# Fitting a nanobody to an acidic helix and its neighboring strand

A tyrosine sits on a strand of a dehydrogenase from Natrinema, offering a binder both its ring and its backbone. Beside it lie a short loop and a helix rich in acidic residues.

The target's sequence: MTIIARFEVIPVHDGSLSEDIAQAIDALDEFDISYKMTATDTVIEANDVDEVFEAIQAAHNAVEADRIITSVEVDDQGSDQHAEDRVKSVASVLGRDPEKNM

The starting nanobody: QVQLVESGGGLVQAGGSLRLSCGASGTDQIPSLLGWYRQASGKQRELVASIYISGRTRYADSVKGRFTISRDNAKNTVYLQMNSLKPEDTAVYYCKARLWLDDWYSFYWGQGTQVTVSS

Predicted starting complex, target first:
């Protein structure tokens, strides 16, 4: 199965971001993922969604800043997901559990 | 063109040893990840071992203690030392590398080398 993710790690400081971005990208090398830097974000291709989230967490943690903003979008093109299962997957990414709305 | 070429496969009796090699040509890059996968007839391709640019290694549970992955960055080569071979290790073994090309850090695969372990 192919997972495609986009993420951006934004350290909040006045200096050059190039060193911070390089630290984040170096962290990705320890994971079994394919990736590309674009002008706006980093794209990941992988076969294991857990690997994707672990890689993004490592990239976030590699940046040394007092405040870091990280945005993540995950497109998990797995096999036969029911609509209900897809809602649970999106809710998990957004930090919203559908069961909490009961 | 980047090419990965495996060597060292063959027929060996159970309990024996083989050493697989994989060389990368068409690039001067040191891959950020090198690994070995295998595919037995009728089964999915599975990880055997990986080695990262940091030197960290990862092994499938079925081969721990019997197989050792290593890399020689000067020769751009990865090795798999396979000891105490079992018939269950019979498979096509593929080399895998992560390389930078066309703005991607992507995986490239070799053509595979057959390993056959007879009982």
């Amino acid at each position: 199965m192919t997972i495609i993710a986009r993420f951006e790690v934004i350290p909040v400081h006045d200096g050059s971001l190039s060193e911070d971005i390089a630290q984040a990208i170096d962290a990705l090398d320890e994971f079994d993922i394919s990736y590309k830097m674009t002008a706006t974000d980093t794209v990941i291709e992988a076969n294991d969604v857990d690997e994707v989230f672990e890689a993004i967490q490592a990239a976030h943690n590699a940046v040394e800043a007092d405040r870091i903003i990280t945005s993540v979008e995950v497109d998990d093109q797995g096999s036969d997901q029911h609509a209900e299962d897809r809602v649970k997957s999106v809710a998990s990414v957004l930090g919203r559990d559908p069961e909490k709305n009961m | 063109q980047v090419q990965l070429v495996e060597s060292g496969g063959g027929l060996v009796q159970a309990g024996g040893s083989l050493r697989l090699s994989c060389g990368a040509s068409g690039t001067d890059q040191i891959p950020s990840l090198l690994g070995w996968y295998r595919q037995a007839s009728g089964k999915q391709r599975e990880l055997v071992a990986s080695i990262y640019i940091s030197g960290r290694t990862r092994y499938a549970d079925s081969v721990k203690g019997r197989f050792t992955i290593s890399r020689d960055n000067a020769k751009n080569t990865v090795y798999l030392q396979m000891n105490s071979l079992k018939p269950e290790d019979t498979a096509v073994y593929y080399c895998k590398a992560r390389l930078w090309l066309d703005d991607w850090y992507s995986f490239y695969w070799g053509q595979g080398t057959q390993v056959t372990v007879s009982s």

Every structure and outcome here is a prediction, untested at the bench. Each candidate mutates the template, the best design so far. Numbering is sequential along each chain, and residues belong to the binder unless marked as the target's.

## CDR3 along the loop and strand

Is R98→S with Y105→I predicted to improve on the template? No, it is a large step backward. R98 forms a salt bridge with target D29 and hydrogen bonds to the nearby backbone, while Y105 pairs its backbone with target Y35. The candidate cannot be placed reliably, and neither mutation can be blamed alone.

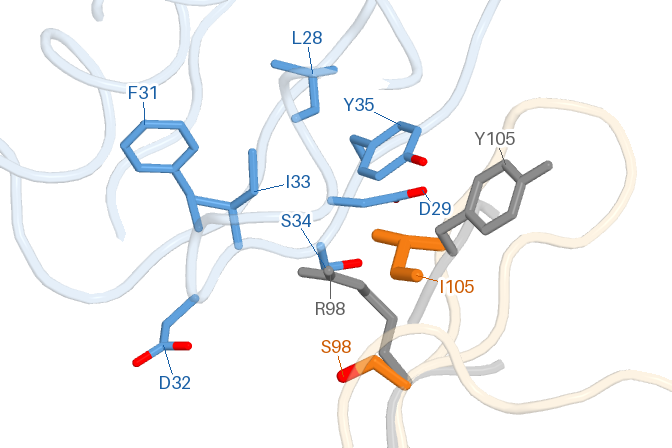
R98→S and Y105→I overlaid on the template's pose near target D29 and Y35, with old side chains gray, new ones orange and target residues blue. Throughout, dashed lines are the polar contacts of just the one model drawn; the text follows the consensus of the predictions, so the two can differ.

Does combining R98→S, Y105→I and S106→N enhance predicted affinity, reduce it or leave it alone? It reduces it sharply. S106 only grazes target S34, and adding asparagine there fails to restore a dependable binding mode.

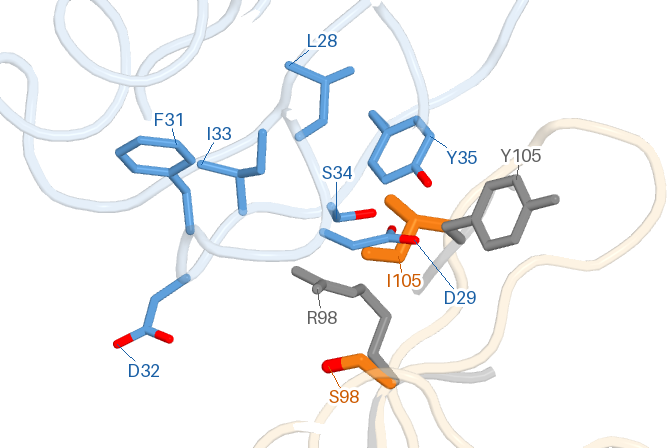
R98→S and Y105→I laid onto the template's pose, beside target D29, S34 and Y35.

Do S54→D, Y105→I and F107→P lower predicted affinity? No, they raise it, and this becomes the template. I105 keeps the backbone pairing with target Y35, P107 still rests against target D32 and I33, and position 54 in CDR2 loses its hydrogen bond to target E30.

The whole binder also shifts. Y52 loses its bond to target D32, but R56 gains a salt bridge to target D26, L33 meets target D29, and framework Y37 bonds to target E30. The benefit may come from this reseating.

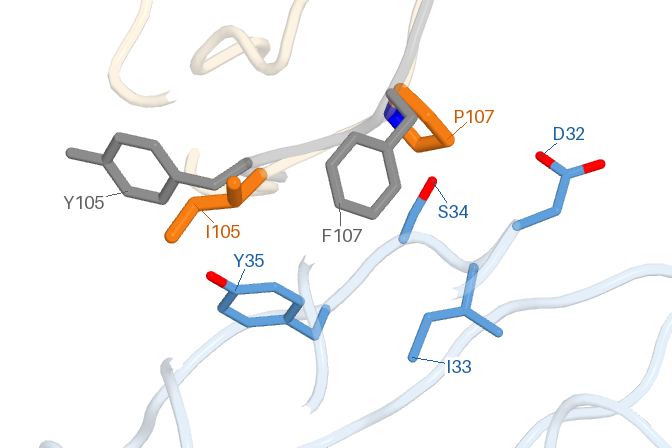
Y105→I and F107→P beside target D32 through Y35, with the old binder laid onto the new pose.

Suppose D103→T and I105→V are present: is poorer binding expected? Yes, poorer. T103 leans on target K36, which aspartate only brushes, and V105 keeps isoleucine's contacts with target Y35. These contacts do not explain the loss.

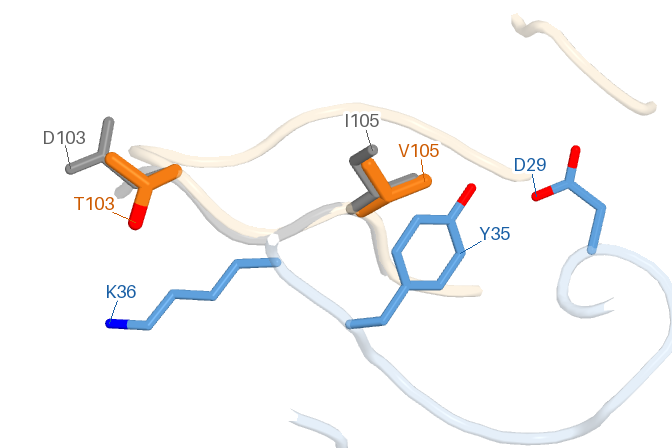
I105→V and D103→T with target D29, Y35 and K36.

## Around the acidic helix

Does Y52→F with R56→S at least match the template's predicted binding? No, it falls far short, with no reliable placement. Y52 has only glancing contact with the helix, whereas R56 pairs with target D26. Losing that positive charge is a plausible cause, though the two CDR2 mutations are not separated.

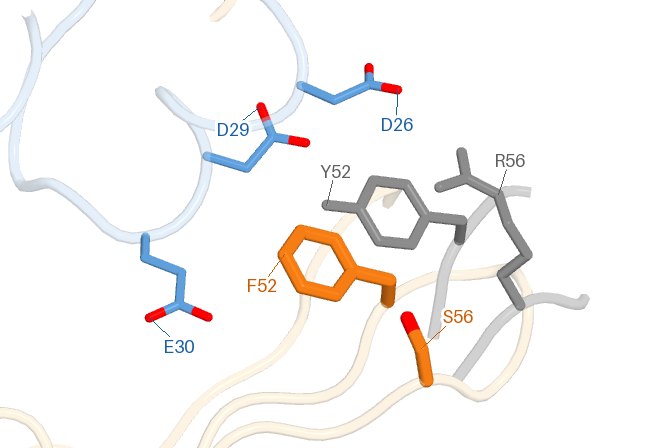
Y52→F and R56→S near target D26, D29 and E30.

Is L33→Y, in CDR1, a predicted improvement? Yes, and it is carried forward. Tyrosine lies against target D29, as leucine does. Elsewhere, L47 meets target E30 and K96 bonds to the backbone of target F31, while Y37 and P107 each give up a contact. The broader ring may settle the binder more favorably on the helix.

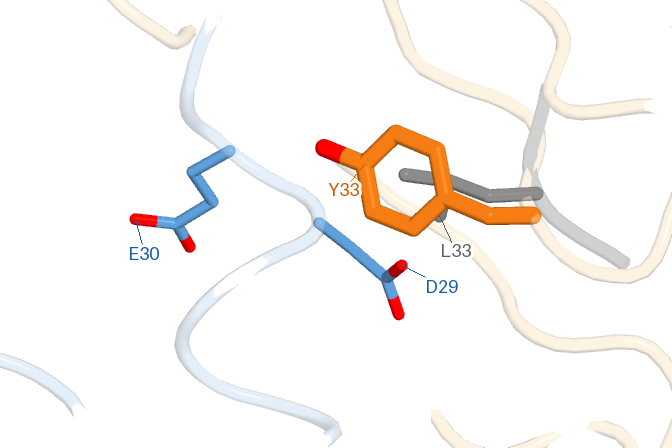
L33→Y beside target D29 and E30.

Is R98→S alone enhancing, reducing or neutral for computed affinity? Enhancing, so serine joins the template. Arginine's salt bridge and web of backbone bonds give way to a simple hydrogen bond with target D29, while D103 settles against target K36 and P107 against target D32. Perhaps the smaller residue lets CDR3 sit closer. A mutation found in losing combinations can thus help on a different template.

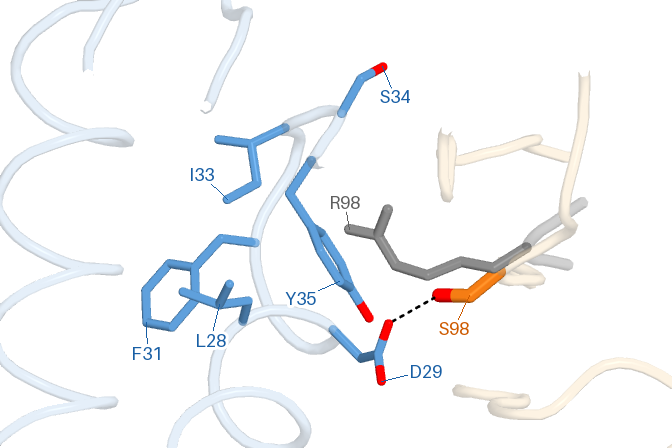
R98→S with target D29, F31, I33 and Y35.

Do Y52→L and S106→N reduce predicted affinity? No, they leave it about the same, and the template stays. L52 loses tyrosine's contacts with target D26 and D29, while N106 preserves serine's hydrogen bond to target S34. Either Y52 contributes little here or asparagine compensates.

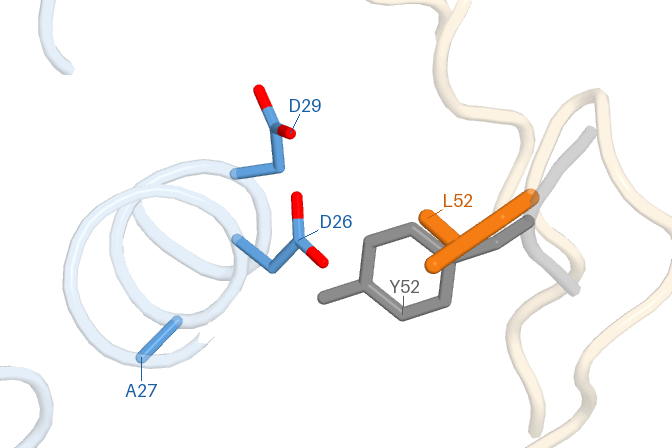
Y52→L near target D26, A27 and D29.

Suppose S98→Y is introduced: does modelled binding suffer? Yes, severely. Serine's bond to target D29 is removed, and no convincing complex emerges. A rigid ring probably cannot fit a space that accepts small serine or flexible arginine.

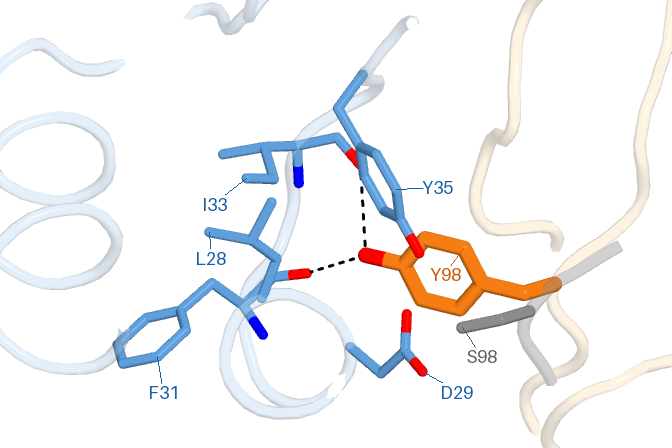
S98→Y among target D29, F31, I33 and Y35.

## CDR2 and the strand pairing

Does a candidate with R58→K, I105→T and S106→N clear the bar set by the template? No, its predicted binding is far weaker. The original residues supply a salt bridge to target E30, backbone pairing and packing with target Y35, and a hydrogen bond to target S34. The candidate's position is too uncertain to show which change matters.

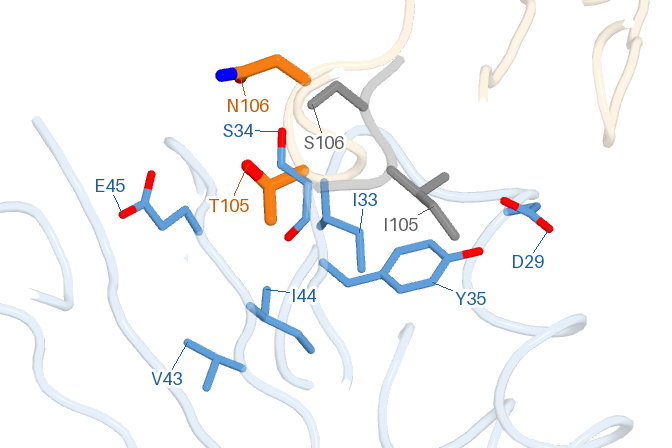
I105→T and S106→N overlaid on the template's pose near target S34 and Y35.

Are Y52→F, I105→T and P107→L together predicted to be a step forward? No, a long step back. F52 lacks the hydroxyl that bonds to the backbone of target D26, and L107 loses proline's contact with target S34. T105 adds hydrogen bonds along the strand, and S50 and W100 gain contacts, but S98, S106 and W109 lose their bonds. Both candidates carrying T105 fare badly, which suggests, without isolating it, a preference for a nonpolar side chain there.

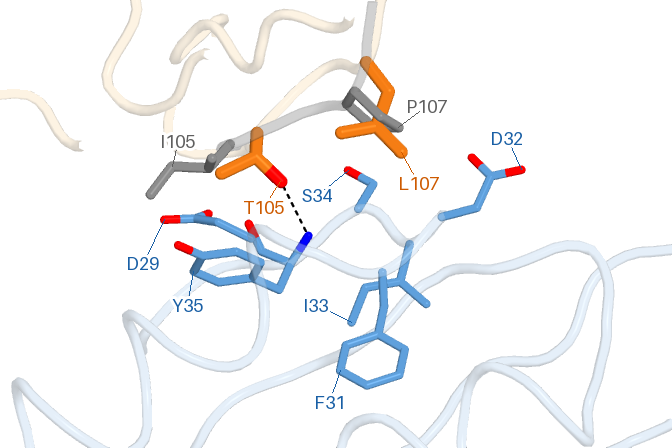
I105→T and P107→L along target D32, I33, S34 and Y35.

## CDR1 and its surroundings

How should L34→W with W100→R be classed: enhancing, reducing or neutral? The pair enhances predicted affinity, and both mutations enter the template. Neither position touches the target consistently, before or after, so contacts offer no explanation. Altered loop shape or longer-range attraction between arginine and the acidic site might contribute.

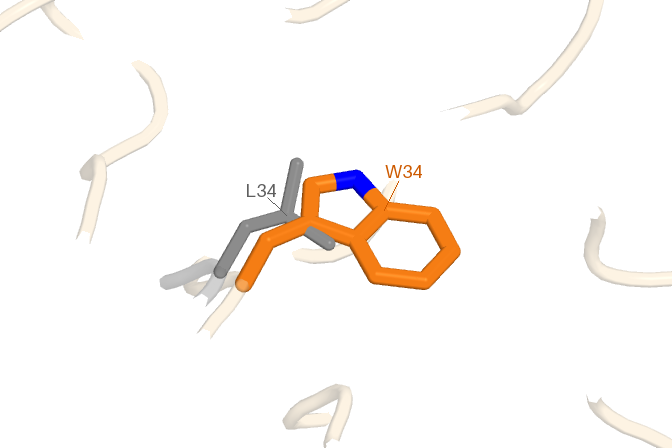
L34→W, with no target residue close enough to draw.

Does Y33→P reduce computed affinity? Yes, it does. In this template Y33 spans target D29 and E30, but proline reaches only the former. Other residues gain contacts, yet L47 leaves target E30 and Y52 leaves target D26, suggesting that the aromatic ring helps position its neighbors.

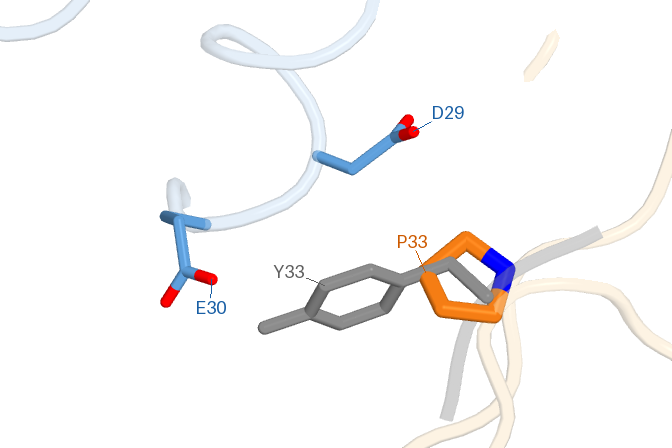
Y33→P beside target D29 and E30.

Suppose Y33→V, R56→K and R58→Y arrive together: is the binder expected to be poorer? Yes, much poorer. V33 touches only target D29, and the salt bridges to target D26 and E30 vanish, even though lysine retains a positive charge. New hydrogen bonds from S50 and Y52 to target E30 apparently cannot compensate.

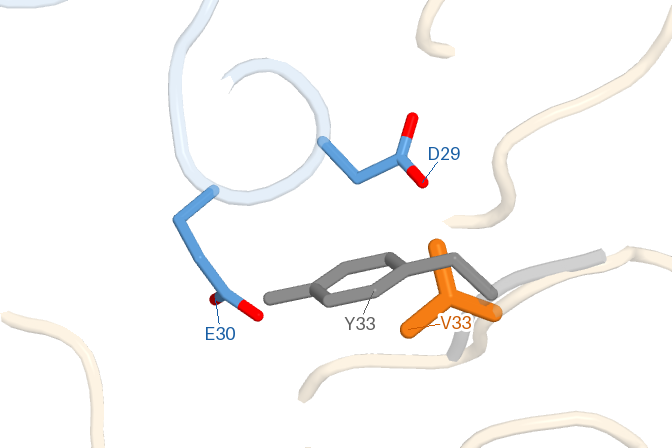
Y33→V beside target D29 and E30.

Does Y33→E keep predicted binding at least level with the template? No, it falls far below. Glutamate stays against target D29 but loses tyrosine's contact with target E30. Its negative charge is probably repelled by both acids.

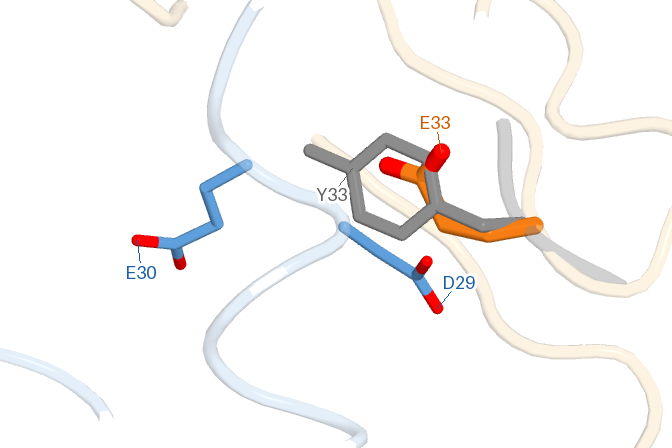
Y33→E next to target D29 and E30.

Is the combination of Y33→N, Y52→L and S98→I a predicted improvement? No, it is a major setback. N33 and I98 merely skim target D29, replacing ring packing and a hydrogen bond, and L52 loses hold of the helix. Y37, L47 and R56 lose contacts too, consistent with a general loosening along the helix.

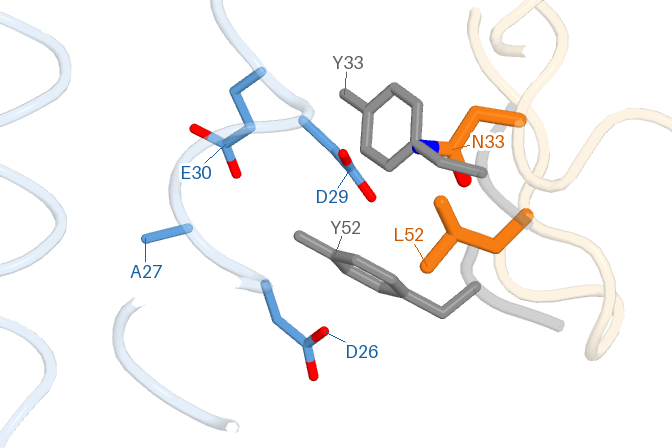
Y52→L and Y33→N near target D26, A27, D29 and E30.

## The whole interface

The best design carries L33→Y, L34→W, S54→D, R98→S, W100→R, Y105→I and F107→P. It is predicted to bind far better than the starting nanobody, with a confidently modelled interface.

Its sequence: QVQLVESGGGLVQAGGSLRLSCGASGTDQIPSYWGWYRQASGKQRELVASIYIDGRTRYADSVKGRFTISRDNAKNTVYLQMNSLKPEDTAVYYCKASLRLDDWISPYWGQGTQVTVSS

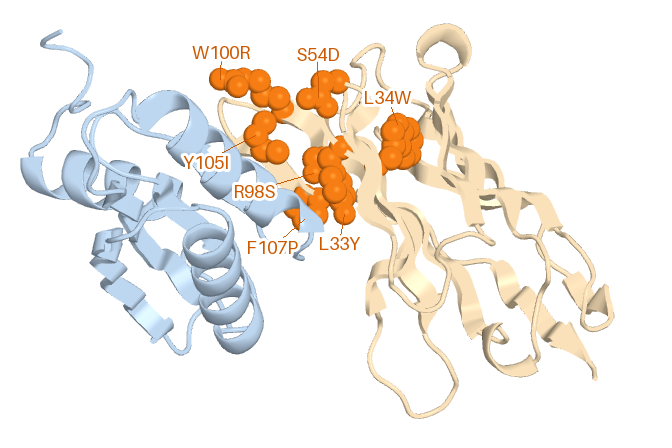
The final complex, with the target pale blue, the binder pale orange and side chains that differ from the start as orange spheres.

Along the helix, the predictions favor positive charges, hydrogen bond donors and a broad ring. R56 and R58 pair with target D26 and E30, Y33 covers target D29 and E30, and small, polar S98 bonds to target D29. Y37, L47, Y52 and K96 add support.

Along the loop and strand, the favored design combines packing with backbone pairing. I105 pairs with target Y35, P107 fits against target D32 through S34, and S106 and W109 bond to target S34 and D32, respectively. W104, never varied, spreads across target S34, Y35, K36, V43 and E45.

The clearest predicted liabilities are an acid or proline at binder position 33 and a bulky ring at 98. Replacing R56 or R58, or putting valine or threonine at 105, also looks unfavorable, though that evidence comes only from combined mutations.